Biochemist: The target is a DUF1858 domain-containing protein from Clostridia.

Target sequence: MMTSVTKDTLIGEVLQADQTTAPFFFEMGMHCLGCPASAGESLEEACMVHGVPVQELIDKLNAHMSR

Starting antibody Fv, numbered sequentially along each chain: VH: QVQLVQSGAEVKKPGSSVKVSCKASGYEDNWFNMSWVRQAPGQGLEWMGRIFTFINLTNYAQKFQGRVTITADKSTSTAYMELSSLRSEDTAVYYCARGDSDITQAEGLQYWGQGTTVTVSS VL: QSVLTQPPSASGTPGQRVTISCSGSSSNKELIWVNWYQQLPGTAPKLLIYDDDKRARGVPDRFSGSKSGTSASLAISGLQSEDEADYYCAALEANRFINVFGGGIKLTVL

The predicted pose of the binder on its target:
Amino acid sequence: MMTSVTKDTLIGEVLQADQTTAPFFFEMGMHCLGCPASAGESLEEACMVHGVPVQELIDKLNAHMSR
Amino acid sequence: QVQLVQSGAEVKKPGSSVKVSCKASGYEDNWFNMSWVRQAPGQGLEWMGRIFTFINLTNYAQKFQGRVTITADKSTSTAYMELSSLRSEDTAVYYCARGDSDITQAEGLQYWGQGTTVTVSS
Amino acid sequence: QSVLTQPPSASGTPGQRVTISCSGSSSNKELIWVNWYQQLPGTAPKLLIYDDDKRARGVPDRFSGSKSGTSASLAISGLQSEDEADYYCAALEANRFINVFGGGIKLTVL
């Protein structure tokens, strides 16, 4: 079971591990999370497209998933 | 043109299970998503769950968690919904539905199967 | 939990504009990806509006959607007798990544 993510982790893998992470991706402006265009992106790729620092997203996700 | 064809009507006894199939045709992609929605007689629509076949992710409404299993066979473009421990209140028409292949899931459910009537009676 | 609330019925007369509402019942959270469906008796639902205000393929432009925070509206202008149907809103429950339907509203054309 995934307990932490890195810049190379795919969005689909994050959602598979914890679908309650979806709000972080909606907040970035993503509209399709389970399709190839989004789920197949790494966190780094998605952050680059949406102008978000990847380490900031990683920290948020890891904090949320460790709760 | 996109079509969703569902398996035929079922009559079931309480405590048993039912598995409804939904075959999709007219799609060009090698992946699909599929949602399942039911409607009891005289009642509203009730979202049950969905599968994203690209990452094999399933999501279920809390009401059905533990009783519903949604699966897919990409080679036949067929999705399945299995509901276990059936009760009389599970009597309903069960629909498969999906969005357009070129659009996000924010698009909603553009295509619907014809519906499968499941009757649970003792 | 969170349920989308719709009034049980609405009515209008041919040629008029009618507005059908939908609201989130449990919080001040924004509705996400609002869809609207029309259901005629004995048929599967038909998608009218997706992503809050986008018209589905083949839907006349007299149908329009709008959203404001925790509520959404479907407007039907130039009301016709064939618009008599049940109408459902739906939205994503983002925290659980699942969809929810409203209870539906019966529109009568007088």

Structural biologist: Every structure and outcome here is computed, and none is measured.

Biochemist: The first mutant is VH Q105L + VL A94F + VL N95L. The original residues respectively contact target C32, contact F26, and graze T20 and P23. What happens to affinity?

Structural biologist: Predicted affinity falls, and no reliable binding mode emerges. Phenylalanine may crowd target F26 where alanine fits, but the substitutions cannot be separated.

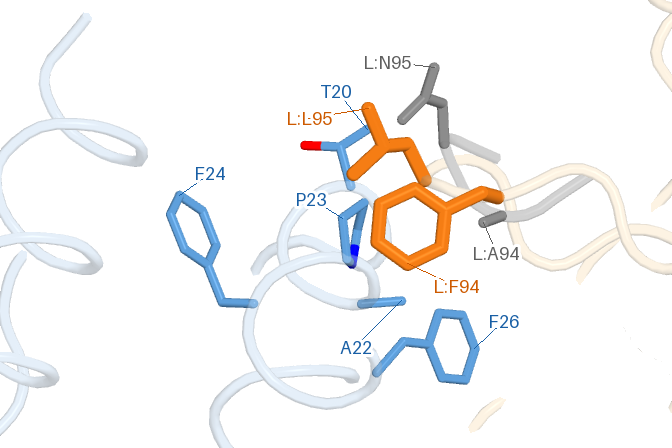
VL A94F + VL N95L overlaid on the earlier pose near target T20, A22, P23 and F26, with old side chains gray, new ones orange and target residues blue. In every panel, a dashed line is a polar contact in that particular model; the text counts only contacts that most of the models share.

Biochemist: VH F52 rests on target G34, while VH I55 contacts G12 and makes a backbone hydrogen bond with Q16. Does VH F52T + VH I55Q + VL N95H improve binding?

Structural biologist: No, modelled binding declines, and the antibody's placement becomes uncertain. The polar VH replacements probably sacrifice hydrophobic packing against the target glycines.

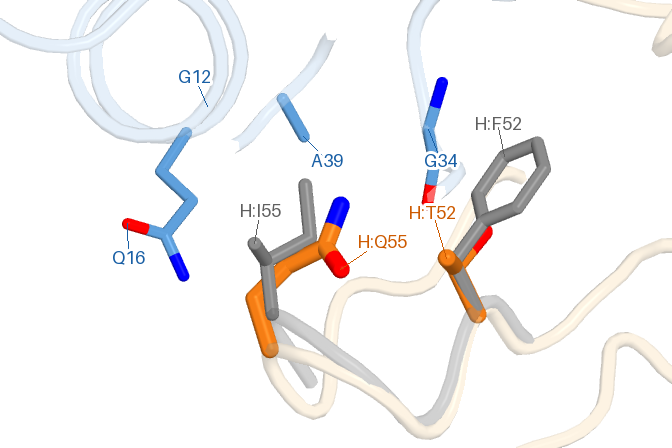
VH F52T + VH I55Q overlaid on the earlier pose near target G12, Q16, G34 and A39.

Biochemist: VH F54 covers target P36 and A39, and VH T104 meets target H31. Is VH F54A + VH T104Q expected to increase affinity?

Structural biologist: No, a decrease is expected. The new contacts are unclear, but alanine probably cannot cover the same nonpolar patch.

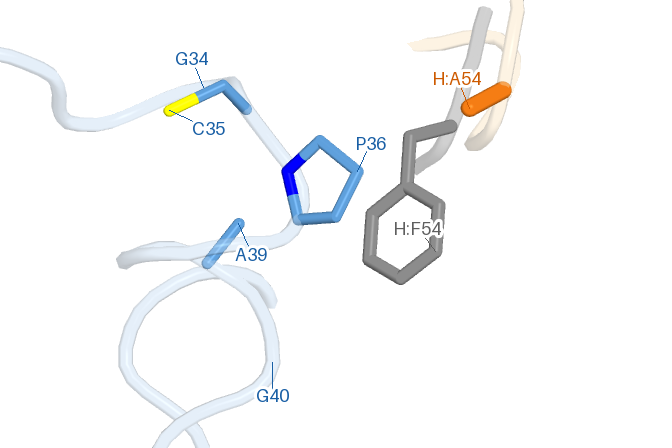
VH F54A overlaid on the earlier pose near target P36 and A39.

Biochemist: What does VH F54M + VL D51N do? It replaces the same ring and an aspartate that brushes target H31.

Structural biologist: It lowers predicted affinity and leaves no dependable complex. Methionine is hydrophobic but flexible, so a flat, rigid ring may matter, though the lost VL charge could too.

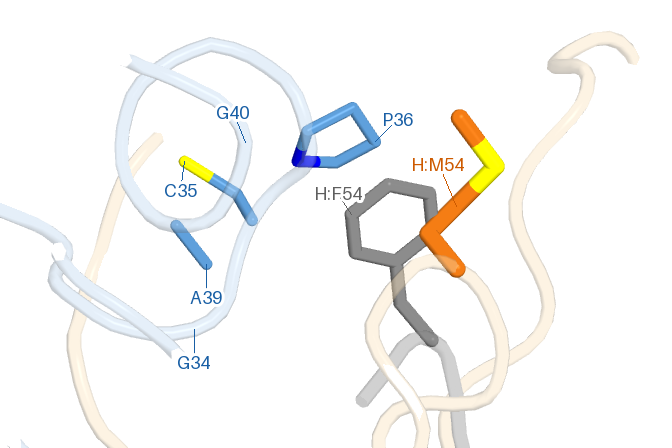
VH F54M beside target P36, A39 and G40.

Biochemist: VH W31 lies against target C35 and P36. Does VH W31I + VH F54W + VH Q105K, which also alters contacts with target A39 and C32, bind better?

Structural biologist: No, computed binding declines sharply, with no settled pose. Shrinking one side chain and enlarging another around target P36 may spoil the fit.

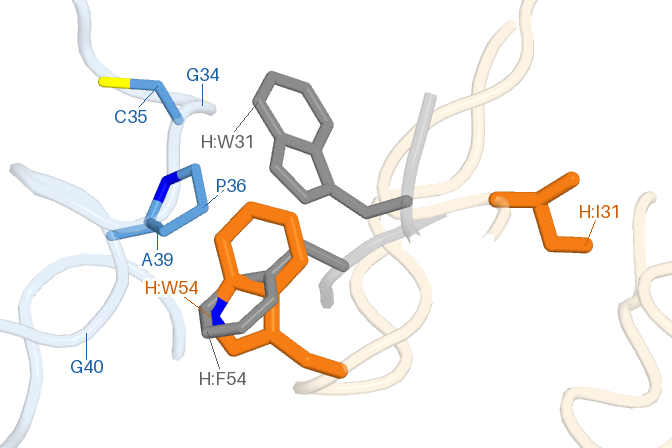
VH W31I + VH F54W around target C35, P36 and A39.

Biochemist: VH G99 has no consistent target contact, and VL N95 skims target T20 and P23. Should VH G99D + VL N95K increase affinity?

Structural biologist: Yes, an increase is expected, and this becomes the baseline. The aspartate finds no stable target partner and the lysine skims the same residues, so the contacts do not explain the gain.

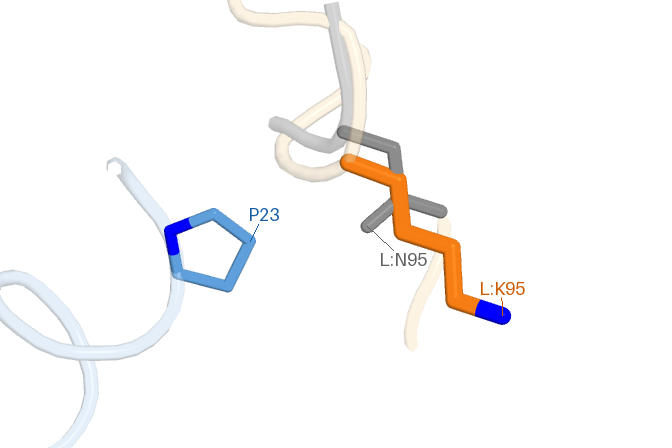
VL N95K beside target P23.

Biochemist: What does VH W31D + VH F52M do, replacing the rings against target C35, P36 and G34?

Structural biologist: It lowers predicted affinity. Methionine still covers target G34, but aspartate makes no lasting contact, and VH I55 loses a contact with target A39. Losing tryptophan's broad face is the likelier cause.

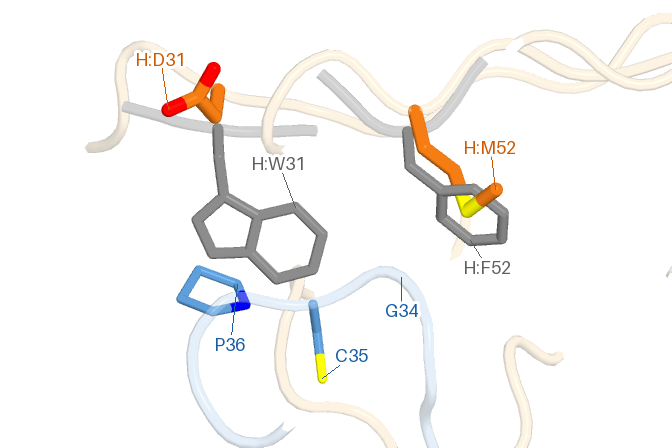
VH W31D + VH F52M near target G34, C35 and P36.

Biochemist: VL W33 sits against target F26 and H31. Does VH F52H + VH F54L + VL W33T, which also changes the rings over target G34, P36 and A39, improve on the baseline?

Structural biologist: No, modelled binding is far weaker, with no trustworthy pose. Removing aromatic packing from both chains probably costs too much surface.

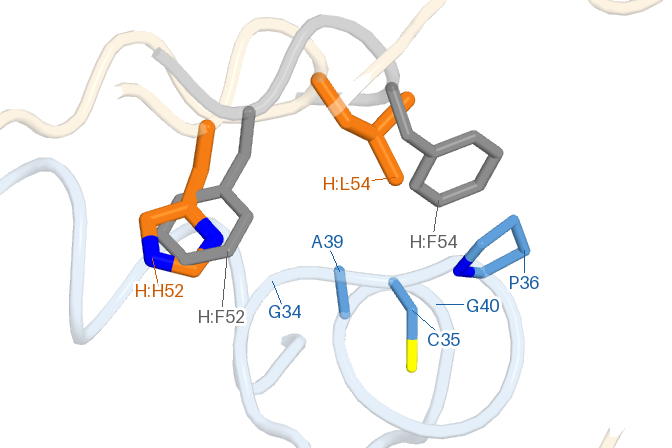
VH F52H + VH F54L near target G34, P36 and A39.

Biochemist: Is VH F54L + VH I55L expected to increase affinity? Together, these CDR-H2 residues touch target G12, Q16, P36 and A39.

Structural biologist: No, a large decrease is expected, and the binding mode is unresolved. Both positions stay hydrophobic, suggesting that shape matters too.

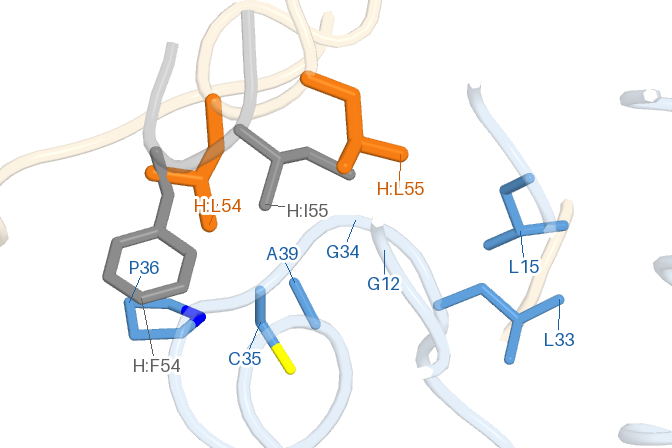
VH F54L + VH I55L near target G12, L15, P36 and A39.

Biochemist: VL R96 has a backbone hydrogen bond with target Q19, and VH W31 covers target C35 and P36. What does VH W31H + VL R96H do?

Structural biologist: Predicted affinity drops. The hydrogen bond survives and VH I55 gains packing against target Q16, but the VH histidine covers only target P36. Its ring may be too small.

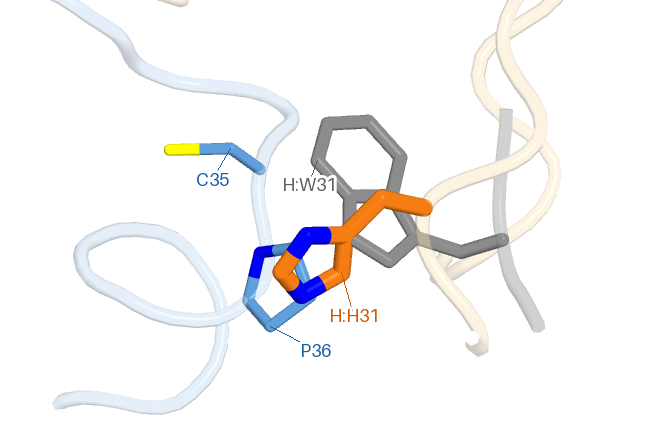
VH W31H beside target C35 and P36.

Biochemist: VL L92 leans on target F26, and VH F54 on target P36 and A39. Does VH F54R + VL L92F improve binding?

Structural biologist: No, computed binding declines steeply, without a convincing pose. Arginine's charge probably suits that nonpolar patch poorly, and phenylalanine may crowd target F26.

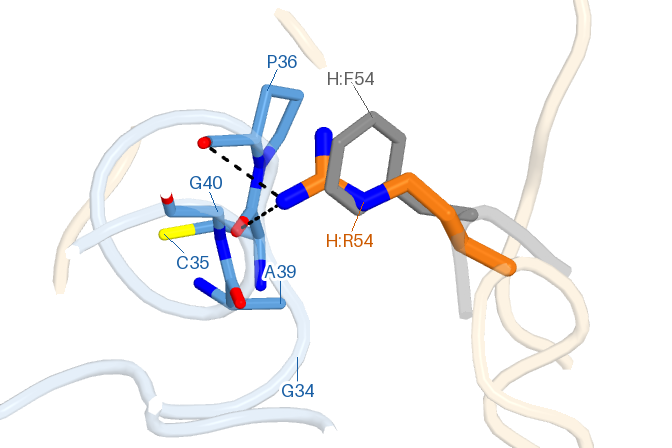
VH F54R near target P36, A39 and G40.

Biochemist: In the baseline, VH T58 grazes target Q19, while VH S101 and VH T104 lack persistent target contacts. Should VH T58S + VH S101E + VH T104D increase affinity?

Structural biologist: Yes, an increase is expected, and all three substitutions are kept. Serine still grazes target Q19, glutamate has no steady partner, and aspartate brushes target C32. Added negative charge might help CDR-H3, but these contacts explain little.

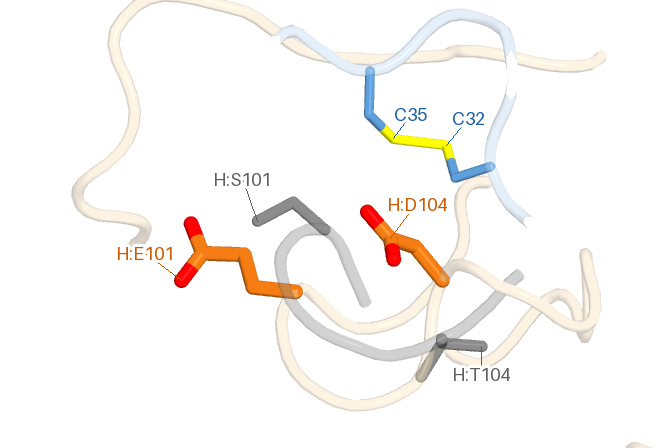
VH S101E + VH T104D with target C32 and C35.

Biochemist: VH F52 covers target G34, while VH A106 has no stable contact. What does VH F52M + VH A106M do?

Structural biologist: It raises predicted affinity and becomes the baseline. VH M52 retains target G34, while VH M106 nestles against target F26 and C32 and forms a backbone-to-backbone hydrogen bond with H31. VH F54 also gains target G40, and VH I55 gains target L15. The longer side chain at VH 106 plausibly fills unused space, though no mutant isolates it.

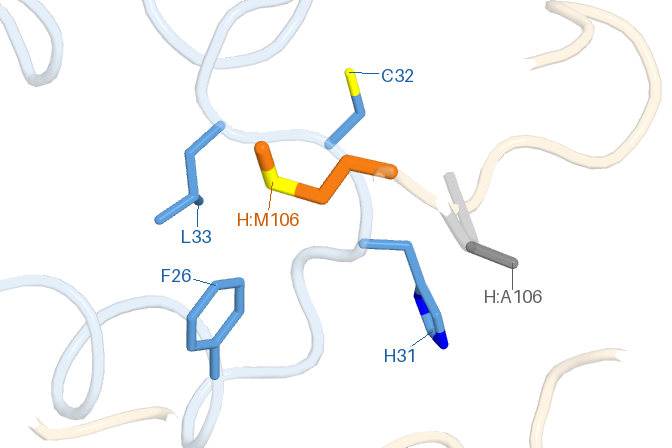
VH A106M among target F26, H31, C32 and L33.

Biochemist: VH I55 now touches target G12, L15 and Q16, and VH W31 still covers target C35 and P36. Does VH W31D + VH I55L bind better?

Structural biologist: No, modelled binding declines. Aspartate only brushes target P36. Leucine keeps target G12 and the Q16 bond but trades L15 for G34 and A39. Other contacts rearrange, and VL R96 loses its bond to target Q19. The missing tryptophan probably contributes again.

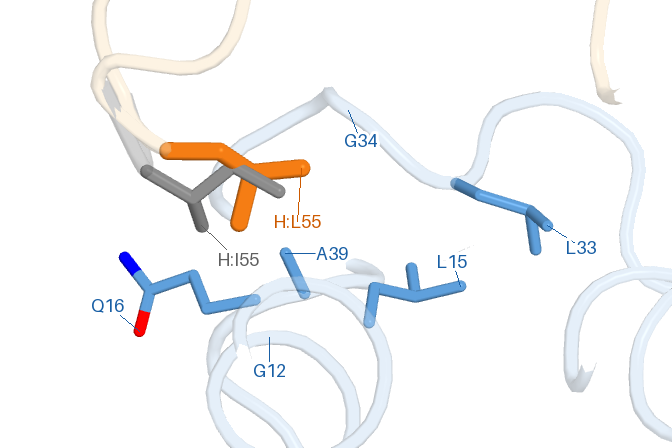
VH I55L near target G12, L15, Q16, G34 and A39.

Biochemist: VL K95 now rests on target P23, while VH L109 and VL N99 make no regular target contact. Is VH L109F + VL K95V + VL N99S expected to increase affinity?

Structural biologist: Yes, an increase is expected, and all three are kept. Valine only skims target T20 and P23, and the other two still lack steady contacts. VH D104 gains a backbone hydrogen bond with target H31, so the benefit may be indirect.

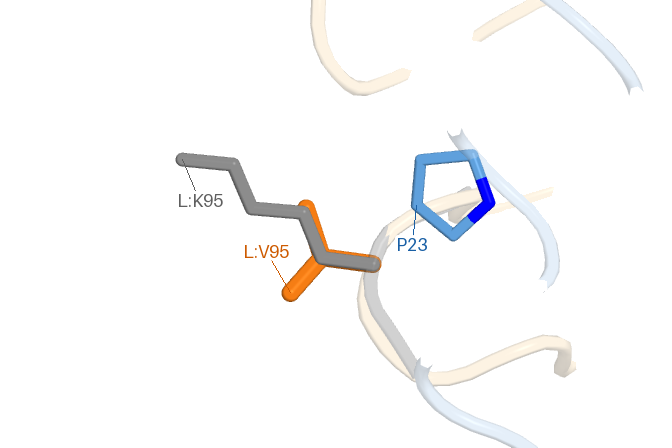
VL K95V beside target P23.

Biochemist: Which design is best overall?

Structural biologist: That last mutant, predicted to bind far better than the start, with a confidently modelled interface. It carries F52M + T58S + G99D + S101E + T104D + A106M + L109F in VH and N95V + N99S in VL.

Final sequence: VH: QVQLVQSGAEVKKPGSSVKVSCKASGYEDNWFNMSWVRQAPGQGLEWMGRIMTFINLSNYAQKFQGRVTITADKSTSTAYMELSSLRSEDTAVYYCARDDEDIDQMEGFQYWGQGTTVTVSS VL: QSVLTQPPSASGTPGQRVTISCSGSSSNKELIWVNWYQQLPGTAPKLLIYDDDKRARGVPDRFSGSKSGTSASLAISGLQSEDEADYYCAALEAVRFISVFGGGIKLTVL

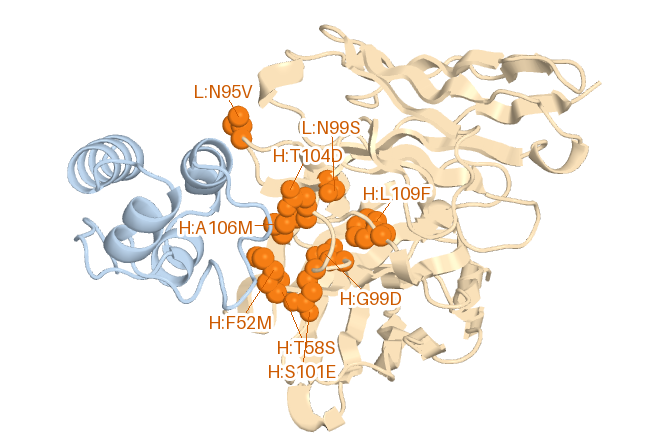
The whole final complex, with the target pale blue, the binder pale orange and side chains that differ from the start as orange spheres.

Biochemist: What does this target want from a binder?

Structural biologist: The predictions favor closely fitted hydrophobic packing. On the target's G34 to G40 loop, that means tryptophan at VH 31, phenylalanine at VH 54, and methionine or phenylalanine at VH 52. Aliphatic VH I55 and VH L57 cover the target helix around L15 and Q16. Target F26 is surrounded by VH M106 and VL I32, W33, L92, A94 and F97. Hydrogen bonds, mostly involving backbone, link VH I55 to target Q16, VH N59 and VL R96 to target Q19, and VH D104 and VH M106 to target H31.

The predictions disfavor smaller or charged residues at VH 31 and every replacement tried at VH 54 or VH 55, even hydrophobic ones, although each comes with other substitutions. They favor preserving that core while varying loosely engaged positions, especially in CDR-H3 and CDR-L3.